Biochemist: The target is a bacterial protein containing a transcription activator effector binding domain.

Its sequence is: MEKQRMVFVQVVEKPARKLILKRGRQATEYFEYCEEVGCEVWGVLSSLKGALYEPLGLWLPAGLRPPGTSEYAQGVEVPGDYAGPIPEGMELIGLPPCRMMVFQSQPYRDEEMGVVITSLQEAIETYRPEIYGDEWADEEAPRYQLIPLPERGYIEARPVRKKKS

The starting minibinder, 86 residues long, is: MSDDDWVTLTAVYGGKTVRFSIERAALGGAEDPEEVRDAMQLNAESIAEVIVRRLESGDPNELHDEVRVGDDELKFVVVRLEDLEQ

Structure prediction before any mutation:
């Protein structure tokens, strides 16, 4: 019998903002992405001044993906009025205001990382957002992951919008 | 419960959704959503232990039925500052 793991769920509102990102070619997840564009992207994004939050691994909706670019990218959010530098090989795009459902696992041991990631993704796929009065809105904003940190737990977020009644 | 003193969130455990309220004092007095998220991240293991203990004990003083959402019935757990102190 598998160990039962708790996943915490919170809703957050994000303002209109911008995203500095490095696009890939065909990648659908982190390891494929690193093969395409190198593994140093997160480090470059981490050093950027003016970021609103830590670097994200992102699954981009079709509306934010030019032809020939990957679903998966890495990026960092910056203010809507960002006027700073854009690292070489990266670009700046706009993100609309959005509502995100944030899923967080319990802290875990390093050897548990694979199971924790899989379990959290399964929780997201089966979660019913109507508990918050929401519905999934995957076209509105990128889904994202934060870097796995055992003491923090693994975190992903998926966009939602309020259901009309 | 007052939104001023409590934060109400959900969790998933064993494939089921659980609603819980936690004292803002247990989260270091966190007020805005980013502070709440950070405090939850720092306290996640202790909070999870309390919720699991309440769910598994079935003690009616600590575990309450909740309103149905669709076909689901959600359990409700209260987490107080004293529940997290060791």

Where is the site?

Structural biologist: The binder's first strand pairs with the target strand running through V7 and V9, and its first helix lies across target M6, F8 and Q10. Other binder strands reach target R128 and I131. These structures and all the outcomes are computed rather than measured, with binding predicted from a model's score for the interface.

Biochemist: What does I51W do in the binder's first helix?

Structural biologist: The modelled interaction gets far weaker. Tryptophan rests against target M6, as isoleucine does, but binder T10 loses hydrogen bonds to target Y127 and Y132. The bulky ring may disturb how the binder sits.

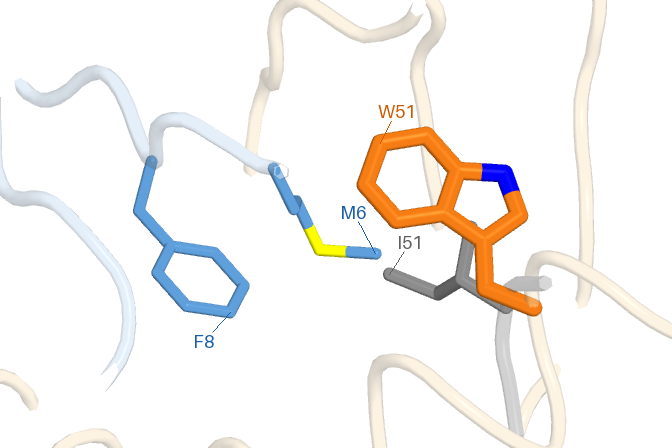
I51W beside target M6 and F8, with the old side chain gray, the new one orange and target residues blue. In every panel, a dashed line is a polar contact in that particular model; a bond that most other predictions lack is treated as absent in the text.

Biochemist: And V69T, in the third strand?

Structural biologist: It scores about level with the starting design, our incumbent. The more polar threonine gives up valine's contact with target I131, and binder T10 loses the same two hydrogen bonds. New contacts, including binder T17 and R19 against target Y132, may compensate.

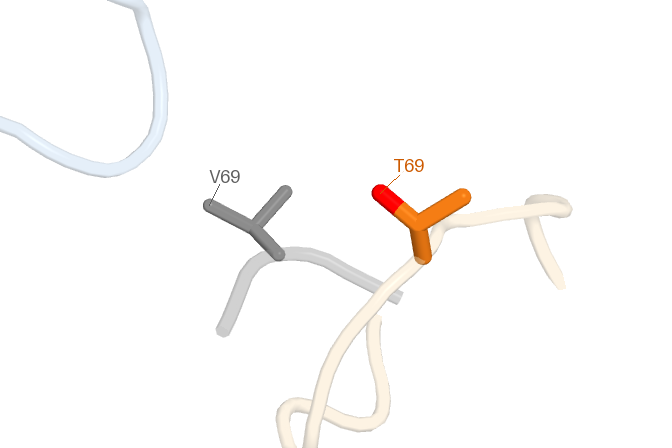
V69T, with the old binder laid onto the new pose.

Biochemist: How does L9K fare in the first strand?

Structural biologist: The modelled interaction is essentially unchanged. Both side chains lie against target Q10, so lysine's long hydrocarbon stem probably stands in for leucine. Binder M40 loses its contact with target F8 at no evident cost.

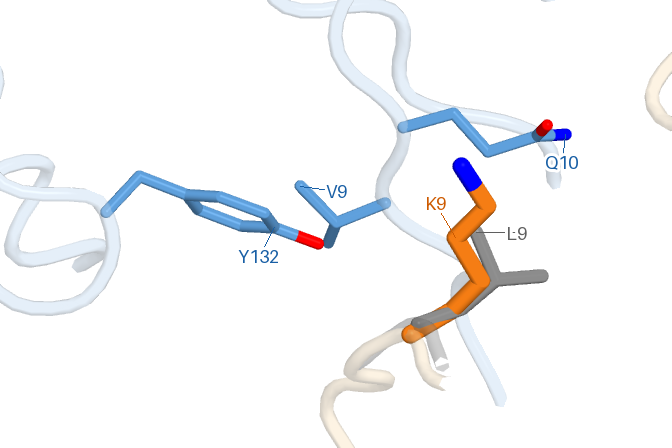
L9K with target V9, Q10 and Y132.

Biochemist: What about the loop replacement D71A?

Structural biologist: The score hardly moves. Aspartate only grazes target R128 and alanine makes no lasting contact, so this charge seems to contribute little.

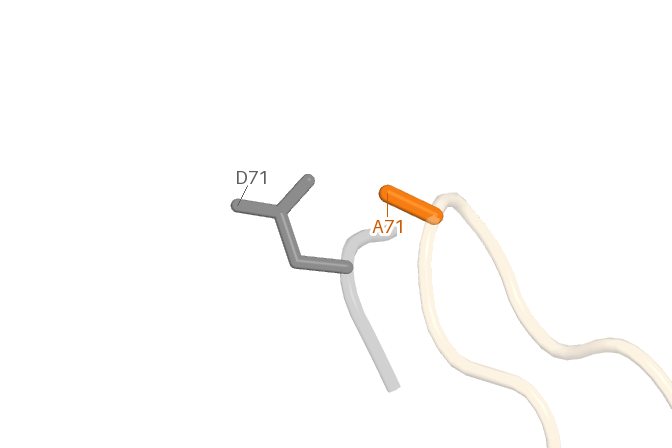
D71A, with the old binder superimposed on the new pose.

Biochemist: And next door, D72N in the fourth strand?

Structural biologist: That mutant roughly ties with the incumbent. Aspartate forms a salt bridge with target R128, whereas neutral asparagine merely brushes R128 and I131. The bridge appears dispensable, perhaps because water competes for both charges.

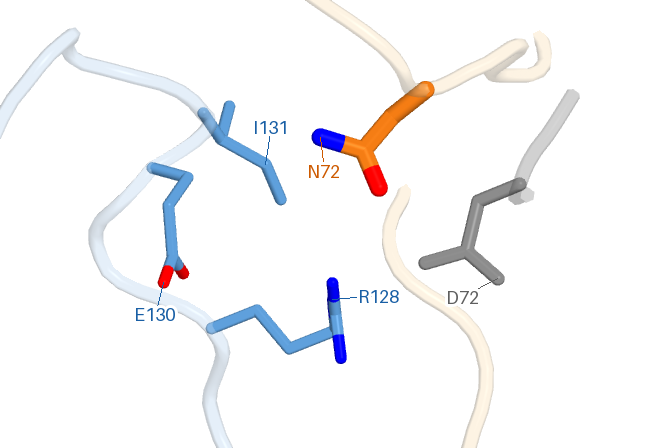
D72N near target R128, E130 and I131, with the old binder overlaid on the new pose.

Biochemist: Back in the first strand, what comes of T10W?

Structural biologist: It is inferior by the score. Backbone pairing with target V9 survives, but hydrogen bonds to target Y127 and Y132 disappear, and the ring leans on I131 and Y132. Since V69T sheds some of those bonds harmlessly, I suspect tryptophan's bulk matters alongside the missing hydroxyl.

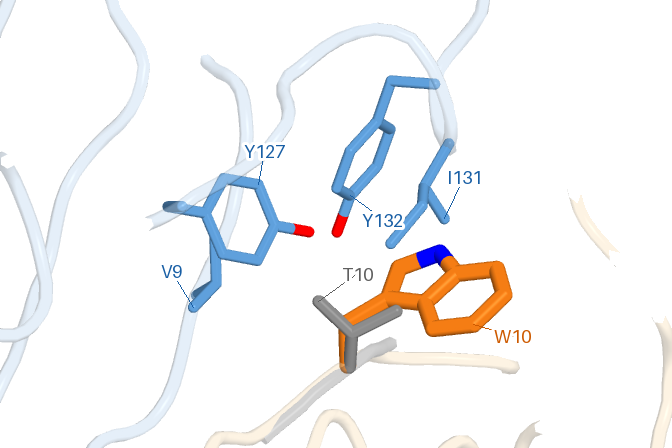
T10W among target V9, Y127, I131 and Y132.

Biochemist: What happens with V12S, further along that strand?

Structural biologist: The modelled interaction gets weaker. Serine keeps the backbone hydrogen bond with target V7 but loses valine's packing against Y127. Binder L9 also leaves target Q10, and binder T10 drops a bond to target Y132. Valine is nonpolar and favors strands, and both properties probably help here.

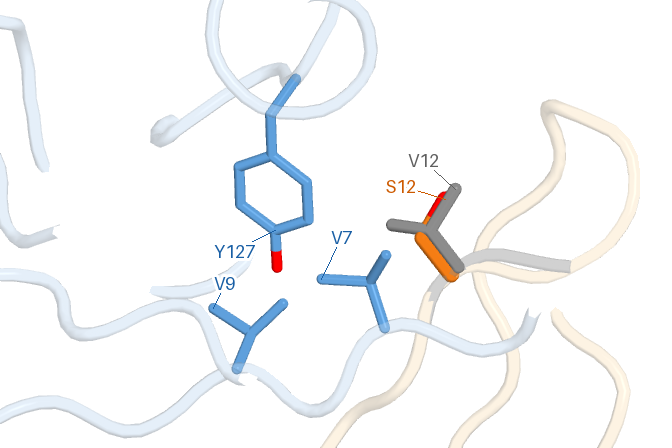
V12S with target V7, V9 and Y127.

Biochemist: And G14A, in the following loop?

Structural biologist: There is no real change in the score. Glycine's backbone hydrogen bond to target Q4 gives way to a glancing contact, suggesting that this bond carries little weight.

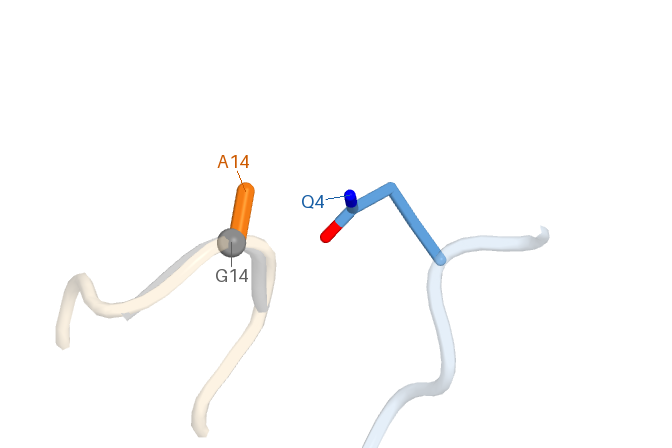
G14A next to target Q4.

Biochemist: How about A11E, in the first strand?

Structural biologist: By the score it is far inferior. Alanine nestles against target M6 and F8, while the mutant cannot be placed reliably, so its contacts are unknown. A larger, charged side chain probably cannot be buried against those nonpolar residues.

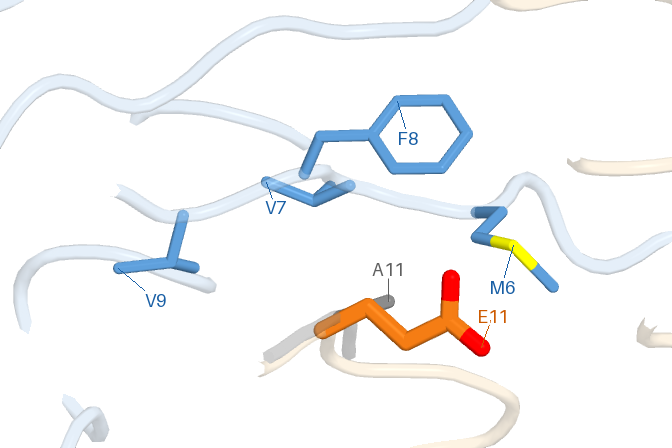
A11E with target M6, V7, F8 and V9.

Biochemist: What does E45Q do in the first helix?

Structural biologist: It is superior by the score and becomes the incumbent. Glutamate and glutamine both sit against target P107, so the contacts don't explain the gain. Possibly a neutral amide is easier to shield from water there.

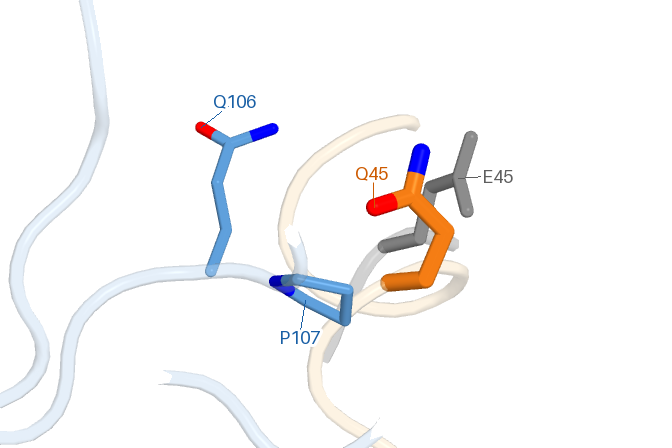
E45Q beside target Q106 and P107.

Biochemist: On that background, what about R37D in the same helix?

Structural biologist: The modelled interaction gets stronger, making E45Q+R37D the incumbent. Arginine lies against target V12 and Y53 and has a backbone hydrogen bond to Q10. Aspartate keeps that bond, shifts its packing to Q10 and adds another hydrogen bond there. Binder Q41 also gains hydrogen bonds to target Y53 and R152. The shorter side chain may leave room for this polar network, and its negative charge may suit a surface bearing R152.

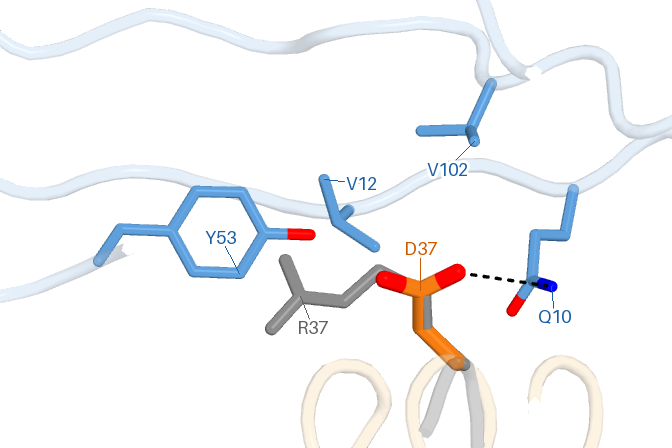
R37D among target Q10, V12, Y53 and V102.

Biochemist: How does Y13W, in the first strand, compare with that incumbent?

Structural biologist: They score about the same. Either ring lies along target Q4, R5 and M6, so the larger one apparently adds nothing useful.

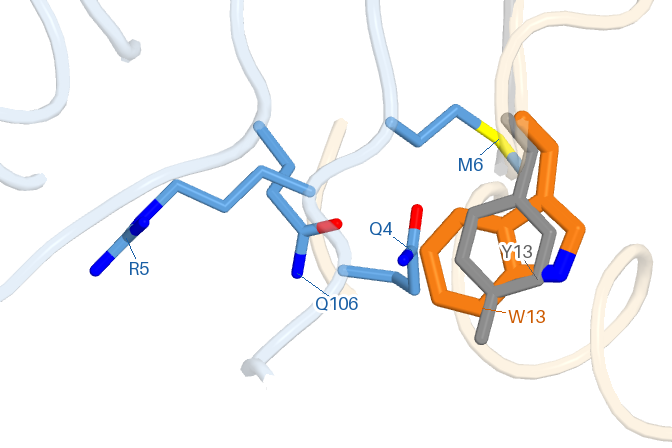
Y13W with target Q4, R5, M6 and Q106.

Biochemist: And the loop replacement G14A on this background?

Structural biologist: The modelled interaction holds steady. This time alanine preserves the backbone hydrogen bond to target Q4 and also presses against it. Neither arrangement brings an advantage, so glycine stays.

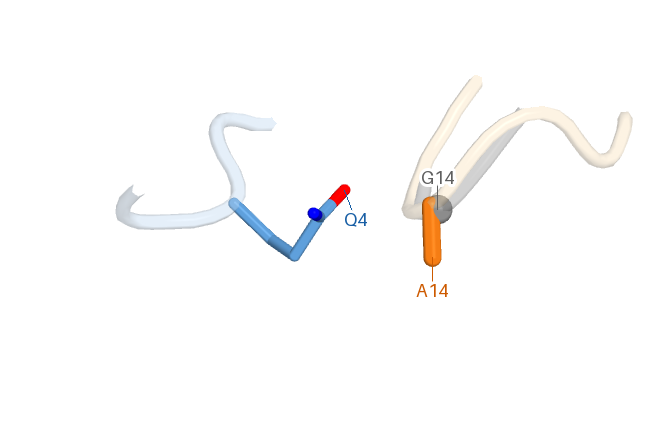
G14A alongside target Q4.

Biochemist: What follows from I47V in the first helix?

Structural biologist: It is a near tie by the score. Valine is a carbon smaller but still reaches target F8, which seems sufficient.

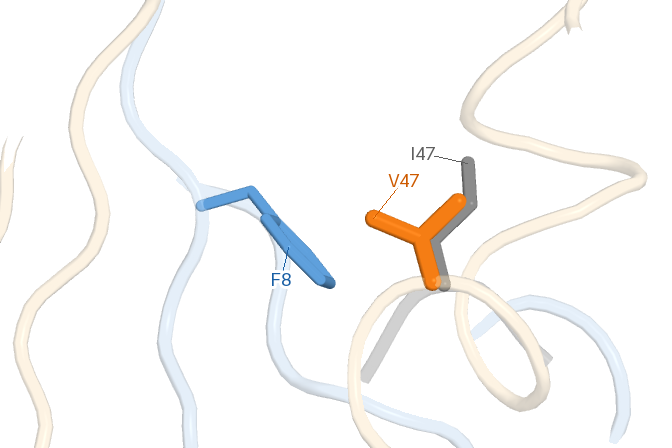
I47V beside target F8.

Biochemist: And W6F, early in the first strand?

Structural biologist: The score stays about where it is. Neither aromatic side chain has a persistent contact with the target, which probably explains the indifference.

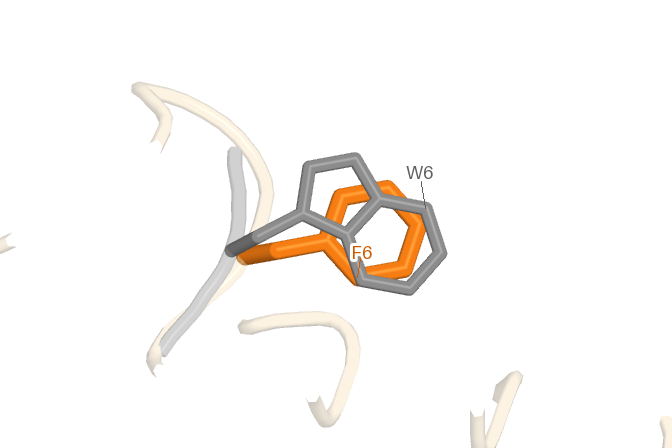
A close view of W6F.

Biochemist: What does D72K do in the fourth strand?

Structural biologist: This replacement makes the modelled interaction weaker. In place of the salt bridge, a positive lysine now sits near positive target R128. Because neutral D72N is tolerated in the starting design, repulsion is a likelier cause than loss of the bridge.

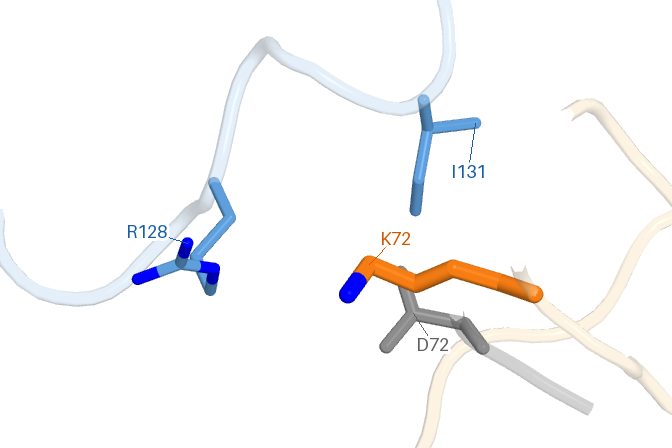
D72K near target R128 and I131.

Biochemist: How does T10S fare in the first strand?

Structural biologist: It is on a par with the incumbent. Serine retains the pairing with target V9, the hydrogen bonds to Y127 and Y132, and the contact with Y132. Set beside T10W, this suggests that a small hydroxyl-bearing residue suits the position and threonine's methyl is optional.

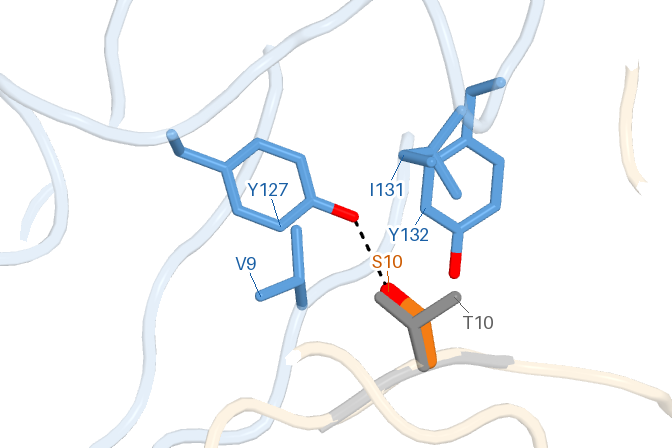
T10S among target V9, Y127, I131 and Y132.

Biochemist: And its neighbor, A11G?

Structural biologist: That mutant is inferior by the score. Without alanine's methyl against target M6 and F8, glycine only skims the target strand. Binder T10 loses its bonds to target Y127 and Y132, and binder A44 trades target F8 for R152. Together with A11E, this points to a snug nonpolar space, though glycine's flexibility may also loosen the strand.

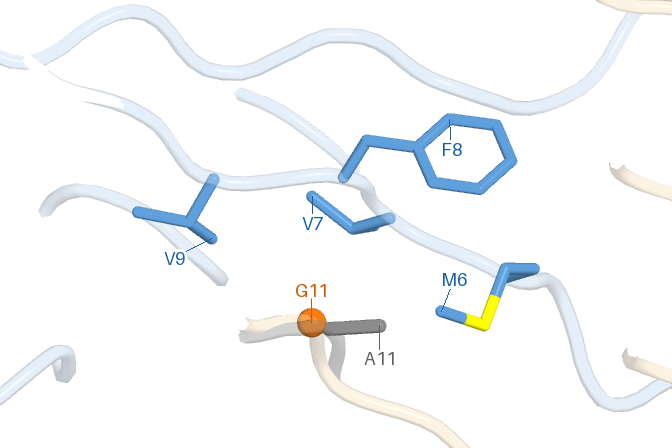
A11G with target M6, V7, F8 and V9.

Biochemist: Which design comes out best overall?

Structural biologist: The one carrying R37D+E45Q. It is far superior to the start by the score, and its interface is predicted with confidence.

Its sequence is: MSDDDWVTLTAVYGGKTVRFSIERAALGGAEDPEEVDDAMQLNAQSIAEVIVRRLESGDPNELHDEVRVGDDELKFVVVRLEDLEQ

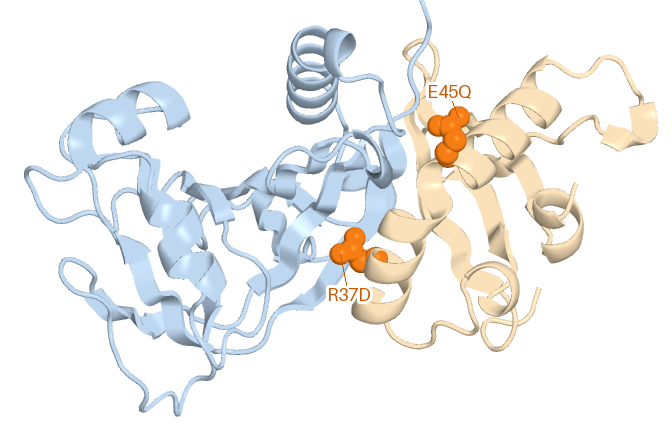
The whole final complex, with the target pale blue, the binder pale orange and the side chains of R37D+E45Q as orange spheres.

Biochemist: So what does this target want from a binder?

Structural biologist: The predictions favor a strand paired with target V7 and V9. On it, binder position 10 takes threonine or serine toward the target's tyrosines, 11 takes alanine against target M6 and F8, and 12 takes a nonpolar valine against target Y127. In the binder's helix, they favor aspartate at 37 facing target Q10, neutral glutamine at 45 against target P107, and moderately sized aliphatic side chains at 47 and 51.

They disfavor tryptophan at binder positions 10 and 51, glutamate or glycine at 11, serine at 12, and a positive charge at 72, beside target R128.